The target is a cyclase from Pseudomonadota, and the sequence used may represent just one of its domains. The binding site is a mostly helical surface together with an adjoining loop and strand.

Target sequence: MAAYSLLAADAYASDARLFVHHKVKDFKVWQKSYDSFAPEQKKAGVFKKSVYQSVDDANDVTVIHDFHDVEKAKAFATSPQLAEKMSASGLVGKPDIWITKTAEKN

Starting design, a 71-residue minibinder with four helices: MSEEERRLLEEFDEPYLERVERAFRRRARRRGLSEEQARAAMFIFLAALKGPSREVREEFLRRLERFARER

Backbone model:
């Protein structure tokens, strides 16, 4: 009985997912700029990243960054380094930025 | 100024916006960035701050002001 699994569930409690959606002028130009930011993403705690293009518009881009810590996700999303980088990446309009965590269980 | 930008600015008080704008303008001057790049960076920064408490907003402003002074 003392061998209760104590608890792989605790290892997942803080996982967060940062979503960023924006249009870009030119996906290939944006992608080159995005790829150059990889060292800062790693330092910030991004452990997985995914990039998606809309099926209707190749320049409509959604990015997902996964973190093991909600506070690291918040700090990265609001970092002035990220804002400065994005301002030079050929974005069109205002990005939409939001953070989720694993949903609570019933 | 676009309708999206106007709605975003309305979520923040004017003293806060003045400090944010000043920090990004200072950074741009130090780095040789355009005024348009500085303004874009400001709106991206503000968009990420939707909903936080005053205390959290102040902490991120202090980080921005520090960043603006870096090489």
């Amino acid at each position: 009985m003392a061998a209760y699994s104590l608890l792989a569930a605790d290892a997942y409690a803080s996982d967060a997912r940062l979503f960023v959606h924006h249009k870009v002028k030119d996906f290939k130009v944006w992608q080159k700029s995005y790829d150059s930011f990889a060292p800062e993403q790693k330092k910030a705690g991004v452990f997985k990243k995914s990039v998606y293009q809309s099926v209707d518009d190749a320049n409509d881009v959604t990015v997902i960054h996964d973190f093991h810590d909600v506070e690291k996700a918040k700090a990265f999303a609001t970092s002035p380094q990220l804002a400065e980088k994005m301002s030079a990446s050929g974005l069109v309009g205002k990005p939409d930025i939001w953070i989720t965590k694993t949903a609570e269980k019933n | 100024m676009s309708e999206e930008e106007r709605r975003l600015l309305e979520e923040f008080d004017e003293p806060y916006l003045e400090r944010v704008e000043r920090a990004f303008r200072r950074r741009a001057r130090r780095r040789g960035l355009s005024e348009e790049q500085a303004r874009a960076a400001m709106f991206i920064f503000l968009a990420a701050l939707k909903g936080p408490s005053r205390e959290v907003r102040e902490e991120f402003l202090r980080r921005l002001e520090r960043f603006a002074r870096e090489r």

All structures and binding effects described here come from computation, and none has been measured. Each mutant is built on and compared with the baseline, the best design up to that point. Mutations are always in the binder.

E4S shortens a helix 1 glutamate that rests against target K94. The variant is predicted to be a severely compromised binder. No reliable complex emerges, perhaps because serine has neither the reach nor the negative charge to complement the lysine.

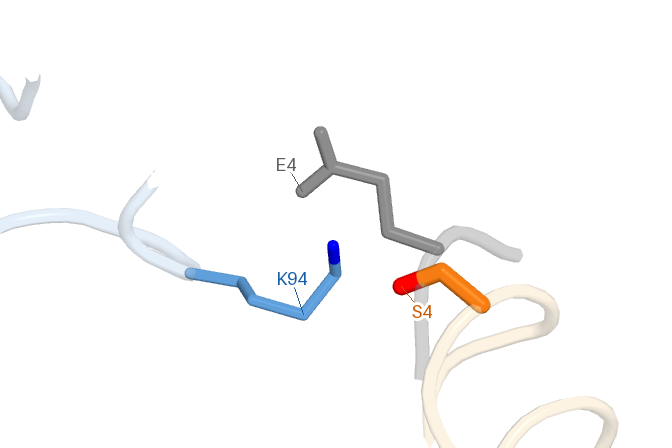
E4S near target K94, with the old side chain in gray, the new one in orange and target residues in blue. In every panel, a dashed line is a polar contact in that particular model; only those that persist from model to model count as bonds in the text.

F24V replaces a helix 2 ring lying on target P80 and A83. Predicted binding falls sharply. The binder has no dependable placement, and the small, branched valine probably cannot fill the space over these nonpolar residues.

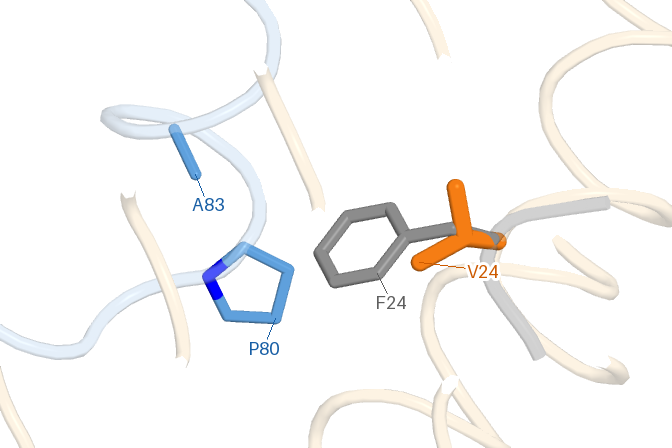
F24V with target P80 and A83.

A47Y/L64M alters a helix 3 alanine with no stable target contact and a helix 4 leucine that touches target P80. Per the model, the pair probably impairs recognition severely. The complex is uncertain, and crowding by tyrosine cannot be distinguished from loss of the leucine's fit.

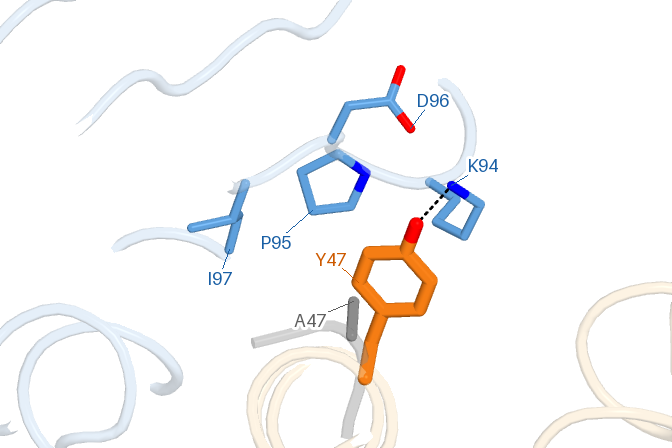
A47Y with target K94, P95, D96 and I97.

R63E reverses the charge of a helix 4 residue that grazes target A75 and P80. The mutant behaves as a weaker binder in the prediction. Its position on the target is unresolved, which such marginal contacts do not explain.

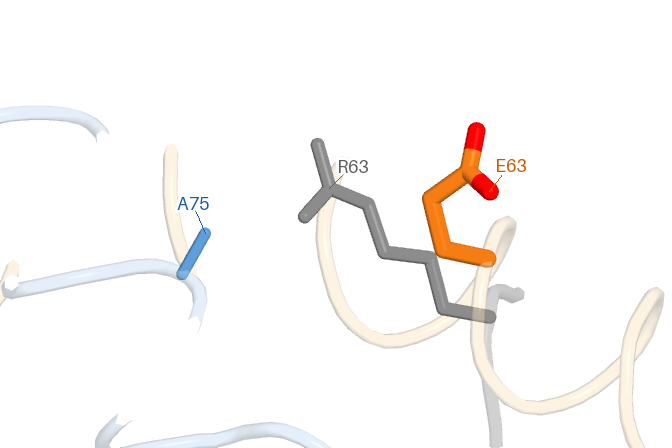
R63E beside target A75.

E14P/A40F changes a helix 2 glutamate without lasting target contact and a helix 3 alanine that meets target S87. Computed binding moves upward, and the pair becomes the baseline. P14 stays off the interface, while F40 keeps S87 and extends to target L91, G93, K94 and P95. Burying the ring against this loop is a plausible cause, although neither mutation is tested alone.

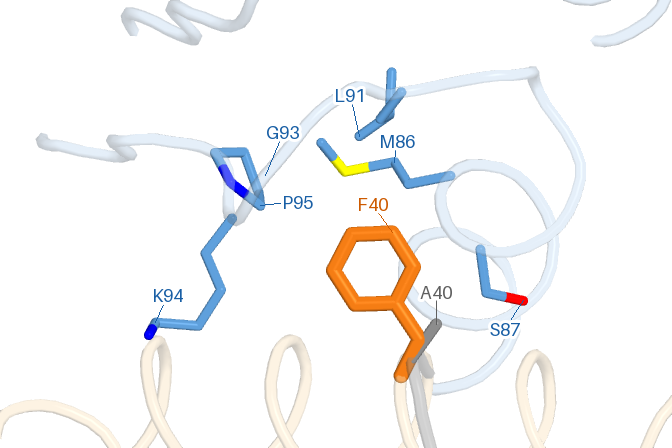
A40F with target M86, S87, L91, G93, K94 and P95.

Q37F replaces a helix 3 glutamine that takes part in a backbone hydrogen bond with target S87. The model indicates that recognition probably suffers greatly. No trustworthy arrangement is found, and a rigid ring may be hard to accommodate where a flexible polar side chain sits.

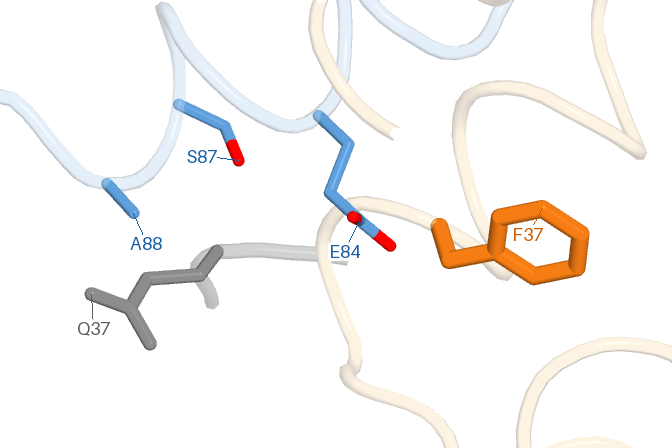
Q37F superposed on the baseline pose, with target E84, S87 and A88.

R31L removes a helix 2 arginine that only brushes target E84. The variant is expected to be a much poorer binder. Leucine brushes the same residue, but binder L33 loses its packing there. The arginine may supply useful positive charge near the glutamate or hold the neighboring binder loop in place.

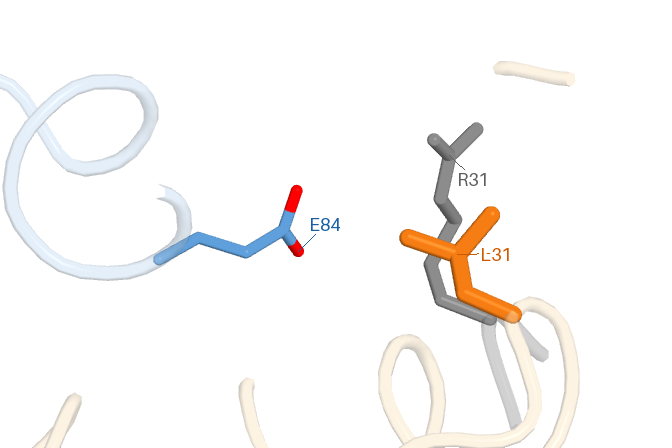
R31L beside target E84.

F60N exchanges a helix 4 ring, seated on target A75 and T78, for a small amide. The predicted effect on binding is steeply downward. The complex cannot be modelled reliably, consistent with a need for nonpolar bulk over these short side chains.

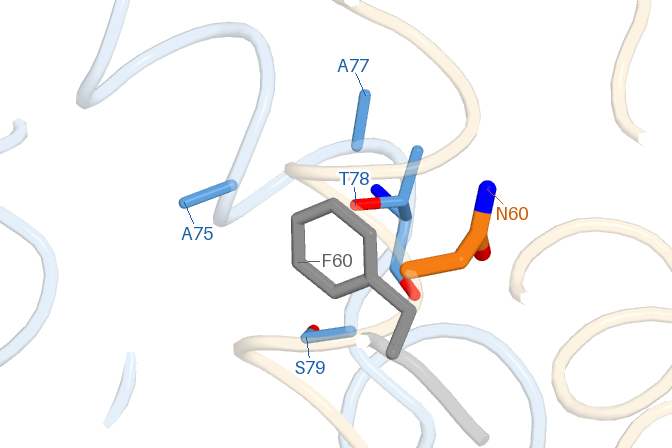
F60N superposed on the baseline pose, with target A75, A77, T78 and S79.

F67G deletes a helix 4 side chain spanning target P80, Q81 and E84. According to the model, this probably impairs recognition. Glycine makes no persistent contact, and binder F45 leaves P80. Binder F24, R27 and Q37 gain packing on target E84, P80 and S87, respectively, but apparently cannot make up for the ring.

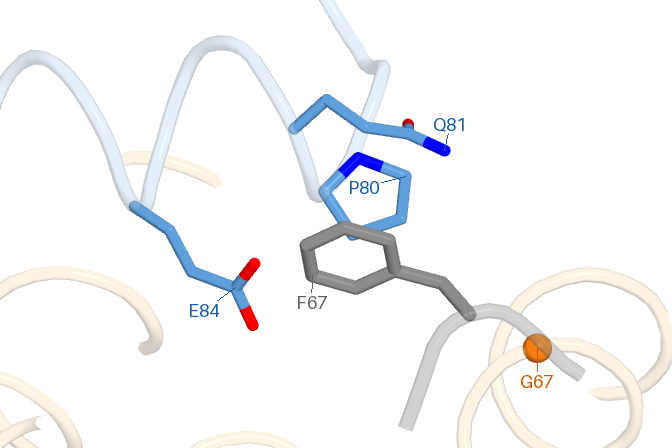
F67G with target P80, Q81 and E84.

F24W enlarges the helix 2 ring that covers target P80 and A83. The mutant is predicted to be an improved binder and is carried forward. Tryptophan retains both contacts and reaches target E84, although the backbone hydrogen bond between binder Q37 and target S87 disappears. Together with F24V, this suggests that the position rewards a broad side chain.

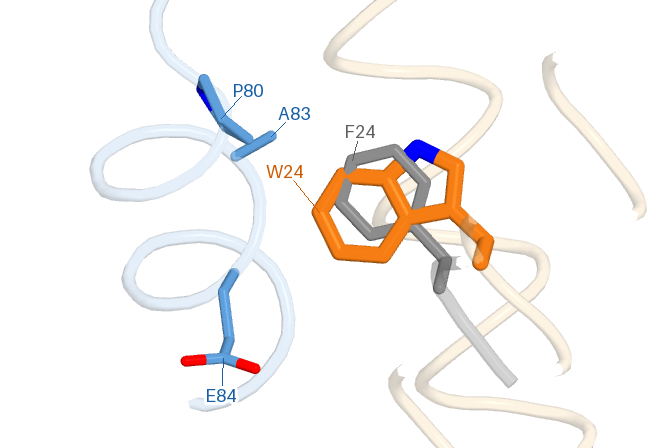
F24W with target P80, A83 and E84.

F60A trims the helix 4 ring on target A75 and T78 to a methyl group. Modelled binding declines heavily. As with asparagine, no convincing complex forms, so nonpolar character without size appears insufficient.

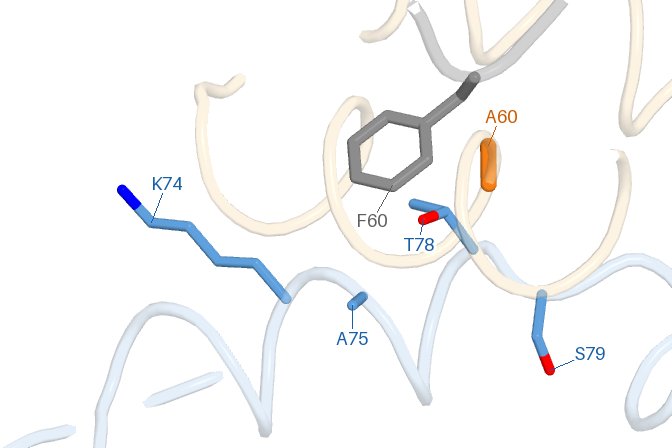
F60A superposed on the baseline pose, with target K74, A75, T78 and S79.

E70A removes a glutamate near the binder's C terminus that skims target Q81. Per the model, recognition probably remains intact, and the baseline is kept. Alanine has no regular target contact, suggesting that this peripheral encounter contributes little.

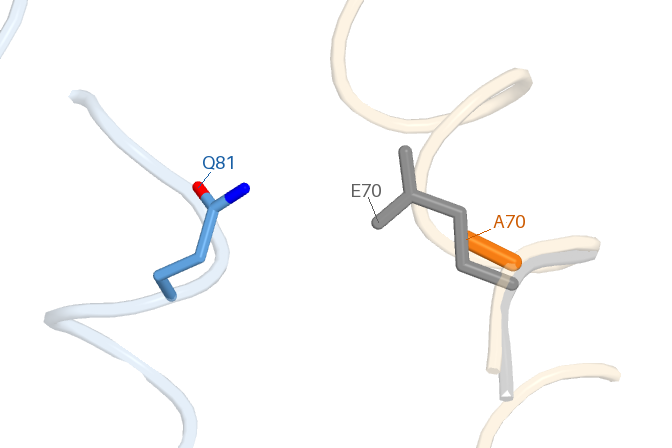
E70A near target Q81.

A48M lengthens a helix 3 residue that sits against target T78. The variant is computed to be roughly equivalent to the baseline and is not adopted. Methionine keeps T78 and adds target A77 and I97. There seems to be room for it, but the cost of ordering a flexible side chain may offset the extra packing.

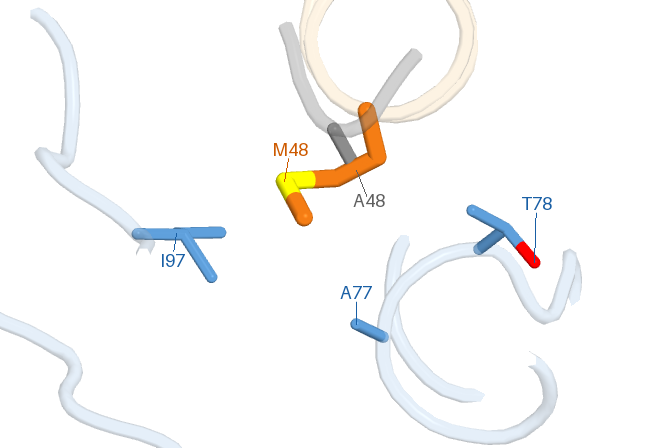
A48M with target A77, T78 and I97.

R31V/R39E replaces the helix 2 arginine at the edge of target E84 and a helix 3 arginine with no consistent target contact. Predicted binding drops markedly. The binder's placement is undetermined. Loss of R31 could suffice, given R31L, but the two effects are not separated.

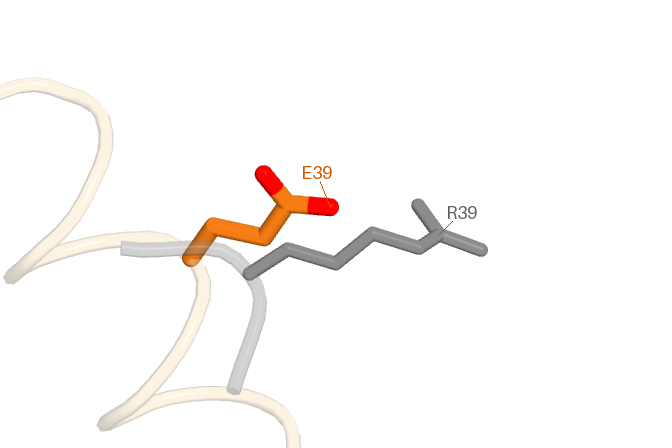
R39E superposed on the baseline pose, with no target residue near enough to draw.

F67Y adds a hydroxyl to the helix 4 ring on target P80, Q81 and E84. The model suggests that recognition is probably impaired. Tyrosine keeps P80 and Q81, but both it and binder W24 lose E84, and binder F45 loses P80. Binder R27 now meets P80, and binder Q37 packs against target S87 and hydrogen bonds to it. Since glycine also fares worse, the position seems suited to a plain nonpolar ring.

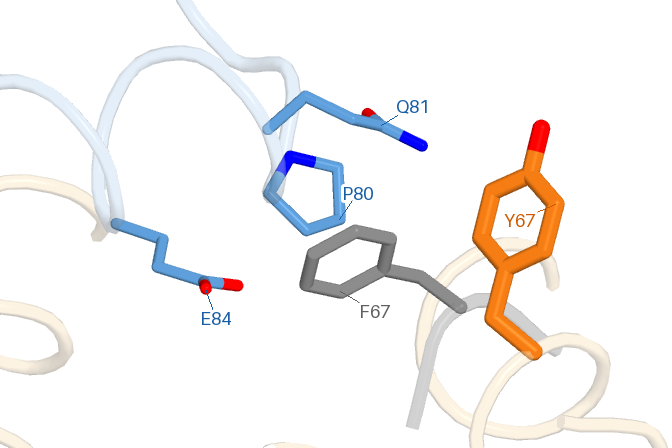
F67Y with target P80, Q81 and E84.

A41L/L49Q changes two helix 3 residues, an alanine in faint contact with target A83, E84 and S87 and a leucine resting on target T78. The mutant is predicted to be a badly compromised binder. It yields no credible complex, which could reflect crowding at position 41, added polarity at position 49, or both.

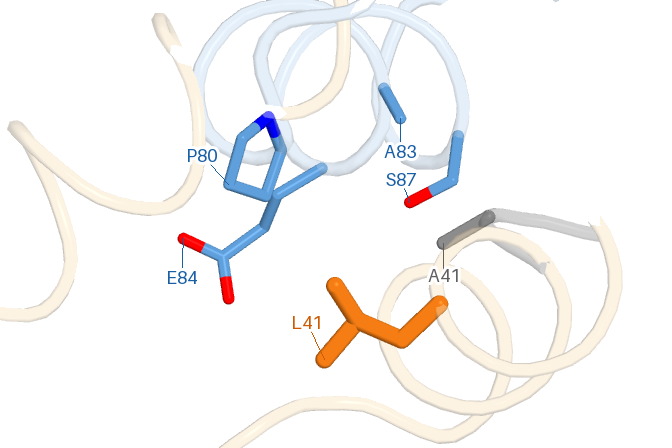
A41L superposed on the baseline pose, with target P80, A83, E84 and S87.

V56E puts an acid in place of a helix 4 valine that has no sustained target contact. Computed binding rises strongly, and the mutant becomes the baseline. E56 packs against target K74 and forms a salt bridge with it, which likely outweighs repulsion from nearby target E71. Binder F60 also reaches K74, and binder Q37 gains packing and a hydrogen bond with target S87, while binder F45 loses target P80.

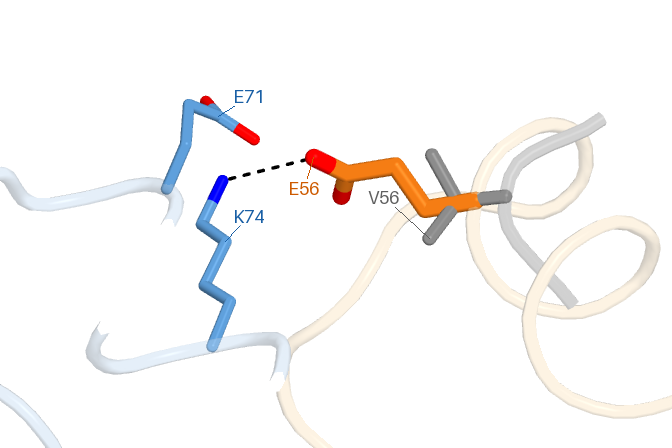
V56E with target E71 and K74.

The best design overall is E14P/F24W/A40F/V56E, which has a confidently modelled interface and is predicted to bind far better than the starting design.

Final sequence: MSEEERRLLEEFDPPYLERVERAWRRRARRRGLSEEQARFAMFIFLAALKGPSREEREEFLRRLERFARER

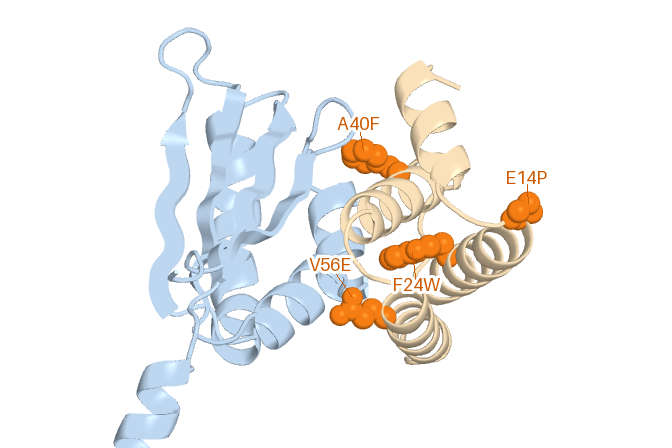
The final complex, with the target in pale blue, the binder in pale orange and side chains that differ from the start as orange spheres.

For this target, the predictions favor large nonpolar side chains across the helical surface. Binder W24 covers target P80, A83 and E84, binder F60 covers K74, A75 and T78, and binder F67 covers P80, Q81 and E84. Binder F40 extends the interface to the target loop at L91 and G93, though its benefit is seen only alongside E14P. Binder I44, F45, L49 and L64 add aliphatic and aromatic packing, but are not tested individually.

Around this core, the predictions favor complementary charges, with binder E56 opposite target K74, binder E4 opposite K94 and binder R27 opposite E84. They also support keeping binder R31, Q37 and R63, whereas binder positions 48 and 70 tolerate methionine and alanine, respectively, without gain. The changes they disfavor are shrinking the binder's rings at 24, 60 or 67, adding a hydroxyl at 67, placing a ring at 37, and removing the charges that lie near target E84 and K94.